The target is a CN hydrolase domain-containing protein from Chloroflexota.

Target sequence: MSTSIPSFNQYRVAAIQYEPTLGEKEKNVTALLRLVEEAAQHDARLIVLPEMATTGYCWESRSEVAPYVEPIPGPTTERFQQVAARYGSIIALGLPEVDPTTDVYYNSLALLGPEGVIGTYRKIHSYIAEPRWARVAGRKIT

Starting nanobody, numbered sequentially along its chain: DVQLQASGGGSVQAGGSLRLSCVASQNISDFKFVGWYRQVPGSQRERVALIYGDFIEYAGSVEGRFTISRDNAKNSIYLQMNNLKPEDSAVYYCRAFNEYGYWGQGTQVTVSS

This is the structural model for those sequences.
Amino acid sequence: MSTSIPSFNQYRVAAIQYEPTLGEKEKNVTALLRLVEEAAQHDARLIVLPEMATTGYCWESRSEVAPYVEPIPGPTTERFQQVAARYGSIIALGLPEVDPTTDVYYNSLALLGPEGVIGTYRKIHSYIAEPRWARVAGRKIT
Amino acid sequence: DVQLQASGGGSVQAGGSLRLSCVASQNISDFKFVGWYRQVPGSQRERVALIYGDFIEYAGSVEGRFTISRDNAKNSIYLQMNNLKPEDSAVYYCRAFNEYGYWGQGTQVTVSS
Repeated sequence: MSTSIPSFNQYRVAAIQYEPTLGEKEKNVTALLRLVEEAAQHDARLIVLPEMATTGYCWESRSEVAPYVEPIPGPTTERFQQVAARYGSIIALGLPEVDPTTDVYYNSLALLGPEGVIGTYRKIHSYIAEPRWARVAGRKIT
Repeated sequence: DVQLQASGGGSVQAGGSLRLSCVASQNISDFKFVGWYRQVPGSQRERVALIYGDFIEYAGSVEGRFTISRDNAKNSIYLQMNNLKPEDSAVYYCRAFNEYGYWGQGTQVTVSS
């Protein structure tokens, strides 16, 4: 069900360029929050961060990533969601996730809006990527 | 090896209250998160409440009625359940998680209308 309206609905979209320092979650999150807030202040309505932005990507084992995984929602998504609420923005945040019911780890994207988590996407692989610490999921952001 | 001992279940009429307790065999401040889950027969175990540091999250069905808390000095996790409804009837399990999760034994909560 969609409304067909001629488009003056232009939004600014920001893609954050950030190279995370591996394993430095609080440093990365602090830097990303500043960048996201700057983008939101300049009327970016959709702000997209890199995959695994909070921690870096190159993990070899469950034990190495274990200190950094969080549930979604969780402490890190809440911090970014507060920016989304303050500015009316949508933020796509990549982070390592643990499902607190199953203990399974995922490379996840959280879509955060002013009212909370809009959805999550657990990375879909073609069978090979991240076999050492993350489970392939078939779920999509809706 | 971590052991979790849950207690406080019982039978109560709708509108009543219960407080569940869970005592850990080691310092609960060492865990990334702690929580309460519940399960009715034939269903999957569902998350009821979760604490991660100062972050607390509740299932929508219990928000405003249940309060999770922790007491690091007593190595204990609590679930205060107020305004209980028949649909809250379940076996309740506590959990503590670091790299791996540990389950308590369940305690039965039965809410009669």

All structures here are modeled, so every effect on binding is a prediction, not a measurement.

## Variant 1: position 33

Problem: With tyrosine in place of the binder's Phe33, is predicted binding stronger or weaker?

Solution: Weaker. In CDR1, Phe33 rests against the target's Pro71, Val98 and Pro100. Tyrosine adds only a hydroxyl, yet the variant cannot be placed reliably, leaving no contacts to explain the loss. The starting design remains the incumbent.

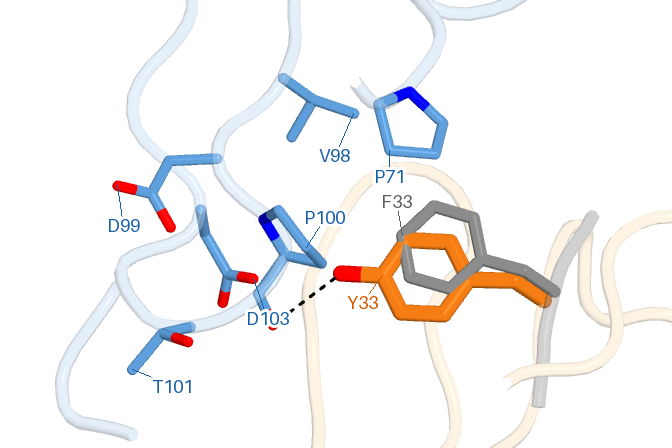
Tyrosine (orange) in place of Phe33 (gray), with target residues in blue, including Pro71, Val98 and Pro100. Throughout, dashed lines are the polar contacts of just the one model drawn; the description keeps to bonds found in a majority of the models.

## Variant 2: positions 33, 57 and 101

Problem: Do the predictions make a binder with alanine in place of Phe33, lysine in place of Glu57 and serine in place of Gly101 worth pursuing?

Solution: No, it is expected to bind far worse, and its placement is uncertain. Alanine removes the ring, lysine reverses a charge beside the target's Pro73, and serine alters a residue whose backbone hydrogen-bonds to the target's Asp103. Any could be responsible.

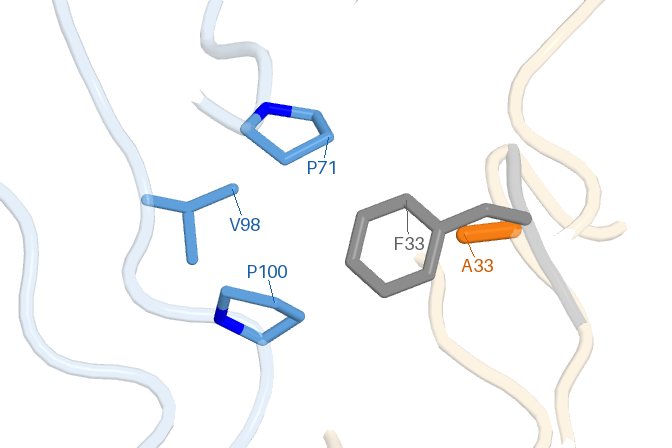
Alanine in place of Phe33, overlaid on the incumbent's pose near target Pro71, Val98 and Pro100.

## Variant 3: position 97

Problem: Is arginine in place of the binder's Phe97 a predicted gain, a loss or neutral?

Solution: A large loss. Phe97, in CDR3, lies against the target's Val98 and Asp103. Arginine could in principle pair with the aspartate, but no dependable pose emerges. Perhaps this design needs the ring's nonpolar contact.

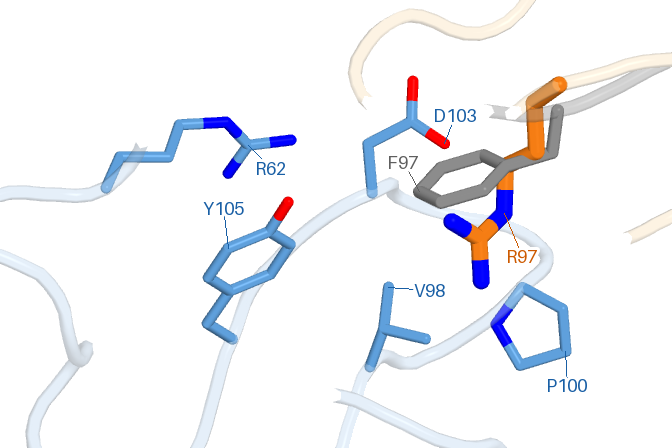
Arginine in place of Phe97, overlaid on the incumbent's pose near target Arg62, Val98 and Asp103.

## Variant 4: positions 52, 55 and 97

Problem: Give the binder tryptophan in place of Tyr52, tyrosine in place of Phe55 and arginine in place of Phe97. Does modeled binding improve or worsen?

Solution: It improves, and this variant becomes the incumbent. In CDR2, Trp52 keeps the target's Glu70, Pro71 and Pro75 and also reaches Val98. Tyr55, like phenylalanine before it, covers the target's Pro73, Gly74, Pro75 and Glu78. Arg97 leaves Val98, touches the target's Pro100 and forms a salt bridge with Asp103, despite the nearby positive charge of the target's Arg62.

Elsewhere, the binder's Tyr37 gains a hydrogen bond to target Thr101, while its Lys32 loses hydrogen bonds to target Ala66 and Val69 and approaches target Lys25. Tryptophan may make arginine tolerable by taking over Val98, but this variant cannot apportion credit.

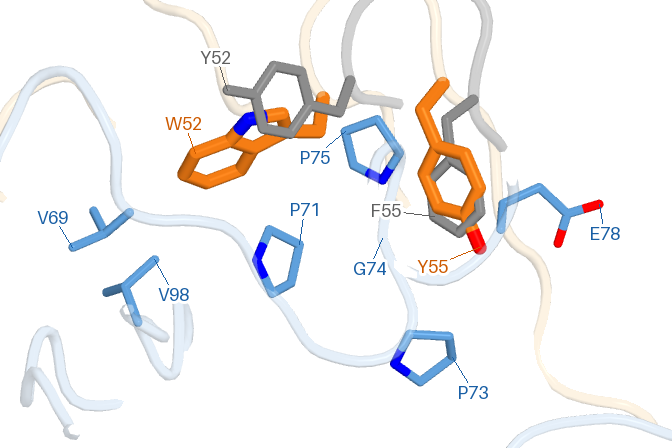
Tryptophan in place of Tyr52 and tyrosine in place of Phe55, with target Pro71, Pro73, Pro75, Glu78 and Val98.

## Variant 5: position 50

Problem: Which word fits predicted binding with phenylalanine in place of the binder's Leu50: stronger or weaker?

Solution: Stronger. In the incumbent, this CDR2 leucine makes no consistent contact. Phenylalanine reaches the target's Pro71, and the binder's Glu57 regains contact with target Pro73. Aromatic faces sit well against proline rings, which plausibly explains the gain. The mutation is carried forward.

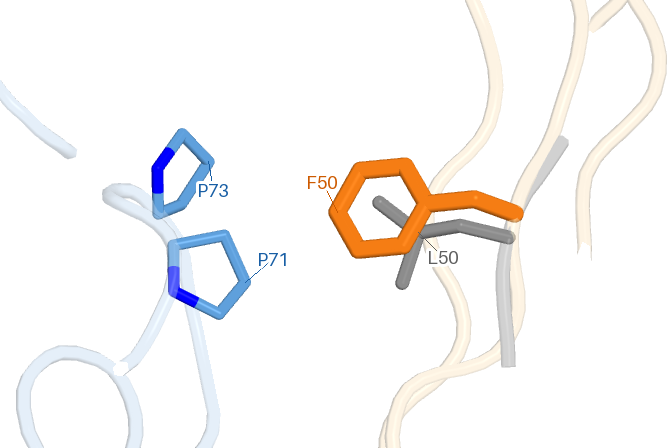
Phenylalanine in place of Leu50, with target Pro71 and Pro73.

## Variant 6: positions 52, 97 and 100

Problem: Is a binder with leucine in place of Trp52, lysine in place of Arg97 and phenylalanine in place of Tyr100 worth pursuing?

Solution: No, predicted binding is far worse, with no trustworthy pose. Leucine shrinks the side chain spanning the target's Pro71, Pro75 and Val98. Lysine keeps the charge facing target Asp103 but changes its geometry. Phenylalanine strips the hydroxyl from a residue that only grazes Asp103. Their effects cannot be separated here.

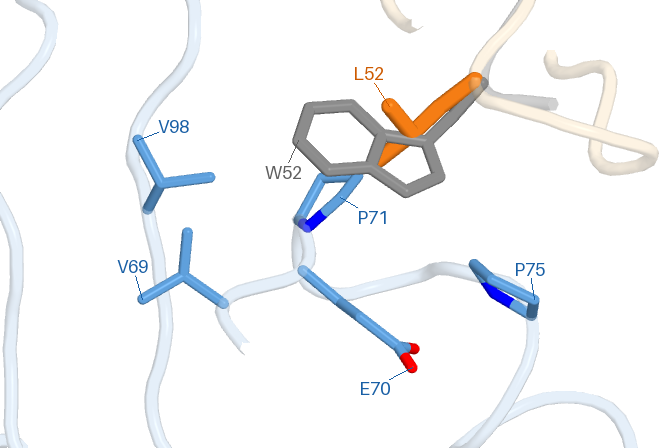
Leucine in place of Trp52, overlaid on the incumbent's pose near target Pro71, Pro75 and Val98.

## Variant 7: position 52

Problem: How would you label threonine in place of the binder's Trp52: predicted gain, loss or neutral?

Solution: A large loss, and the binder no longer settles convincingly on the target. Threonine is probably too small to bridge the target's Glu70, Pro71, Pro75 and Val98 as tryptophan's double ring does.

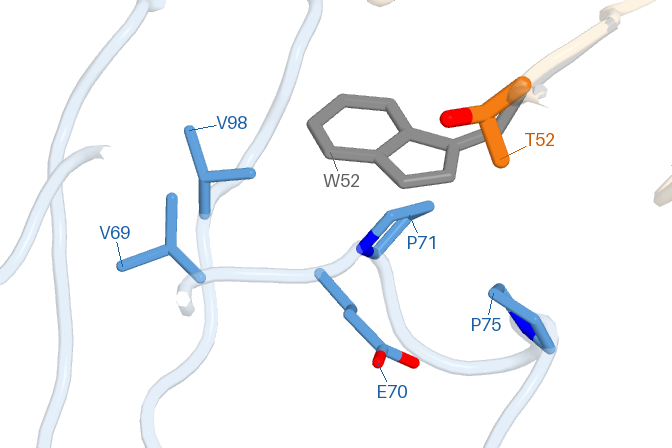
Threonine in place of Trp52, overlaid on the incumbent's pose near target Glu70, Pro71, Pro75 and Val98.

## Variant 8: position 33

Problem: Does methionine in place of the binder's Phe33 improve or worsen computed binding?

Solution: It worsens it. The incumbent's ring leans on the target's Pro100, which methionine only brushes, and the binder's Glu57 loses target Pro73. A flexible nonpolar chain seems a poor substitute for a flat ring.

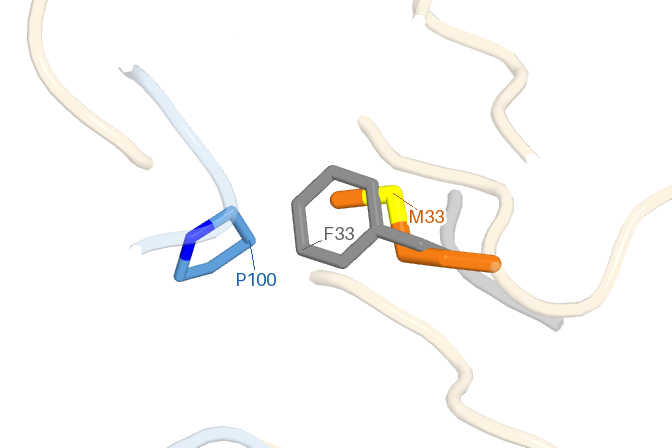
Methionine in place of Phe33, beside target Pro100.

## Variant 9: position 95

Problem: With histidine in place of the binder's Arg95, should we expect stronger or weaker binding?

Solution: Much weaker, with the pose left unresolved. Arg95, in CDR3, hydrogen-bonds to the backbone of the target's Pro100 and Thr101 and forms a salt bridge with Asp103. Shorter and mostly uncharged, histidine presumably cannot do both jobs.

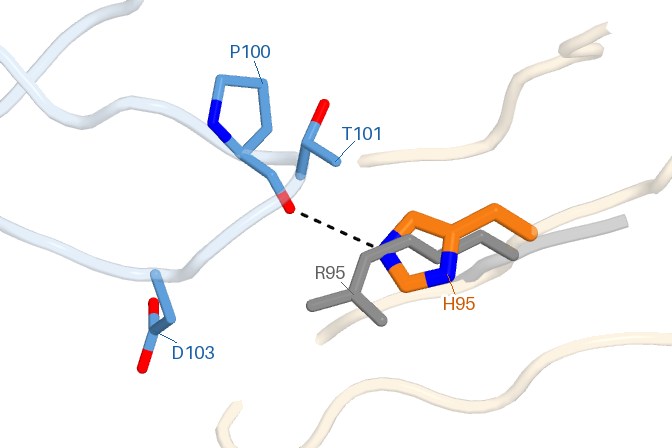
Histidine in place of Arg95, with target Pro100, Thr101 and Asp103.

## Variant 10: position 52

Problem: Is tyrosine in place of the binder's Trp52 worth pursuing?

Solution: No, it is predicted to bind far worse and cannot be positioned with confidence. This reversion isolates one mutation from variant 4, showing that the incumbent depends on tryptophan. The original tyrosine touched the target's Glu70, Pro71 and Pro75 but not Val98, so the extra reach may be what matters.

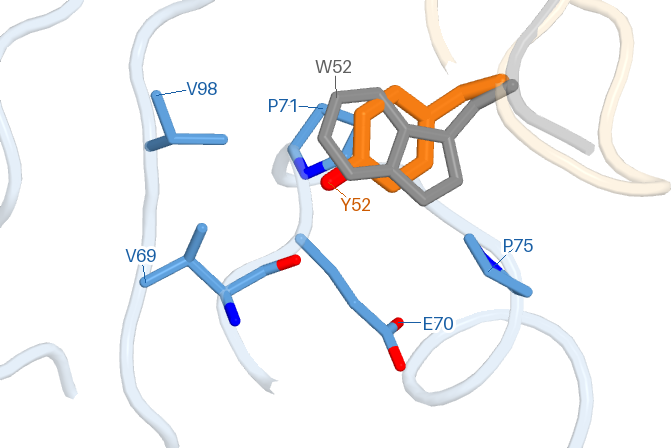
Tyrosine in place of Trp52, overlaid on the incumbent's pose near target Pro71, Pro75 and Val98.

## Variant 11: position 33

Problem: In the present incumbent, is tyrosine in place of Phe33 a modeled gain, a loss or neutral?

Solution: A gain, making this the new incumbent. Either ring contacts the target's Pro100, and the binder's Glu99 now also rests against target Arg62. The hydroxyl shows no bond of its own to the target, so the cause is unclear. The same mutation hurt in variant 1: its effect depends on the surrounding design.

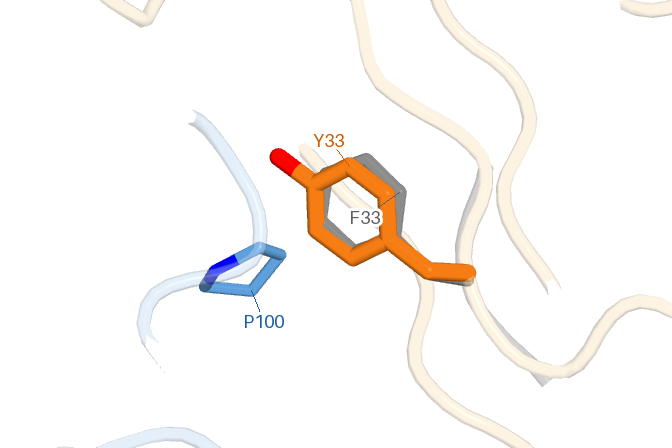
Tyrosine in place of Phe33, beside target Pro100.

## Variant 12: position 100

Problem: Does lysine in place of the binder's Tyr100 improve or worsen predicted binding?

Solution: It worsens it. In this incumbent, CDR3's Tyr100 lies against the target's Arg62 and hydrogen-bonds to it. Lysine merely skims target Asp103, and the binder's neighboring Glu99 loses its side-chain contact and salt bridge with Arg62.

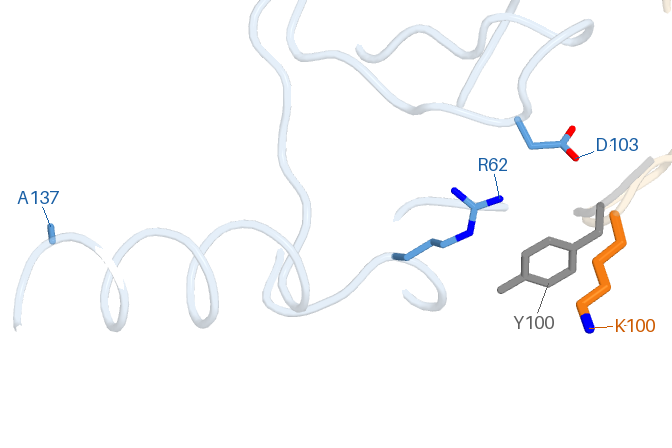
Lysine in place of Tyr100, with target Arg62 and Asp103.

## Variant 13: position 100

Problem: And with aspartate in place of the binder's Tyr100, is modeled binding stronger or weaker?

Solution: Much weaker. Although opposite in charge to the target's Arg62, aspartate makes no lasting contact with the target. The binder's Glu99 again loses its salt bridge, and closer contact between its Arg97 and target Asp103 does not compensate. Charge alone apparently cannot replace the ring.

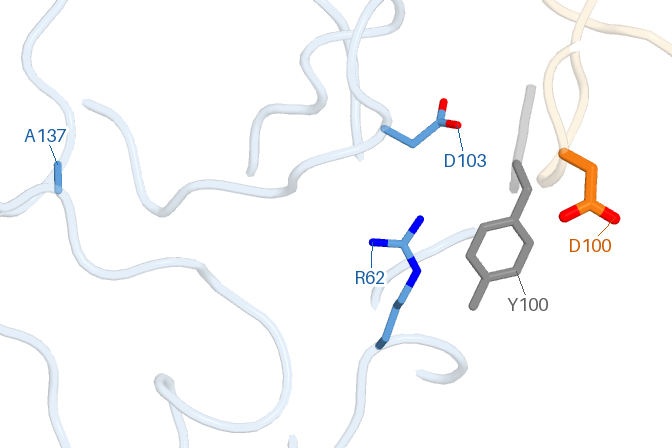
Aspartate in place of Tyr100, with target Arg62 and Asp103.

## Variant 14: position 33

Problem: Do the predictions support pursuing histidine in place of the binder's Tyr33?

Solution: No, expected binding is far worse, and no reliable complex forms in the model. Histidine is aromatic but smaller and more polar, so it may cover the target's Pro100 less well than tyrosine or phenylalanine.

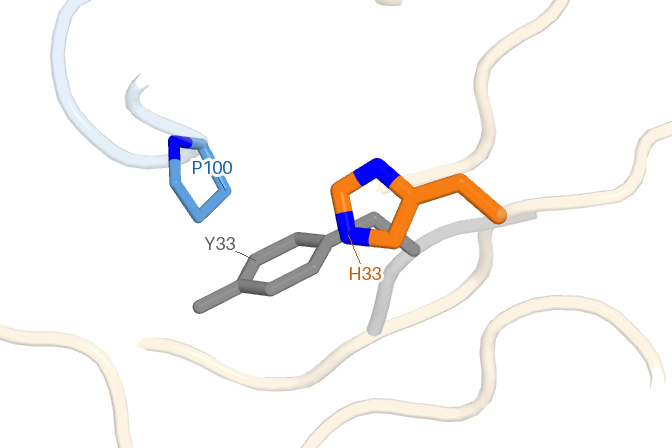
Histidine in place of Tyr33, beside target Pro100.

## Variant 15: position 100

Problem: Would you call arginine in place of the binder's Tyr100 a predicted gain, a loss or neutral?

Solution: A loss. Like lysine, arginine gives up the target's Arg62 and scarcely meets Asp103, and the salt bridge from the binder's Glu99 disappears. Since both charges do poorly here, the likely common cause is losing a tyrosine that holds Arg62 and steadies Glu99.

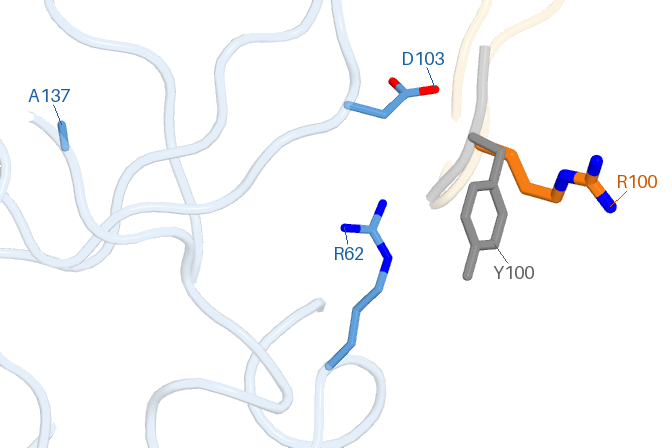
Arginine in place of Tyr100, with target Arg62 and Asp103.

## What the target wants

The best design is variant 11, carrying Tyr33, Phe50, Trp52, Tyr55 and Arg97. It is predicted to bind far better than the start, with moderate confidence in its interface.

Its sequence: DVQLQASGGGSVQAGGSLRLSCVASQNISDFKYVGWYRQVPGSQRERVAFIWGDYIEYAGSVEGRFTISRDNAKNSIYLQMNNLKPEDSAVYYCRARNEYGYWGQGTQVTVSS

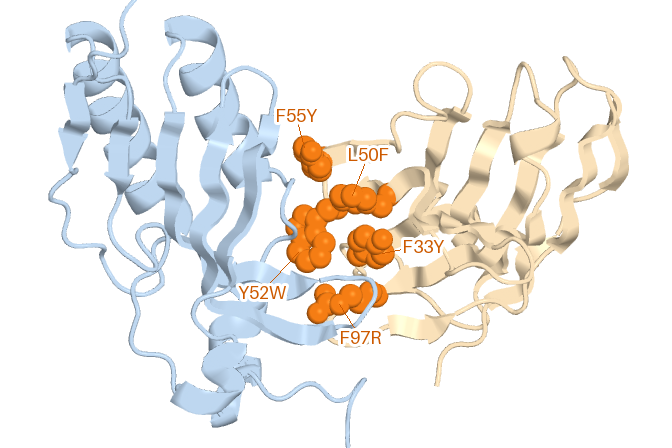
The final complex, target pale blue and binder pale orange, with side chains that differ from the start as orange spheres.

The predictions favor broad aromatic side chains over the target's proline-rich surface: the binder's Phe50 on Pro71, Trp52 reaching from Pro71 and Pro75 to Val98, and Tyr33 on Pro100. Tyr55 covers target Pro73 through Glu78, though its contribution is never isolated.

They also favor long, positive side chains facing the target's Asp103, supplied by the binder's Arg95 and, with Trp52 present, Arg97. The target's Arg62 is best served by the binder's Glu99 and Tyr100 together.

The changes to avoid, by these models, are smaller residues at binder position 52, methionine or histidine at 33, histidine at 95 and charged residues at 100. Tyr33 and Arg97 each fare poorly when added alone to the starting design, so both need their supporting context.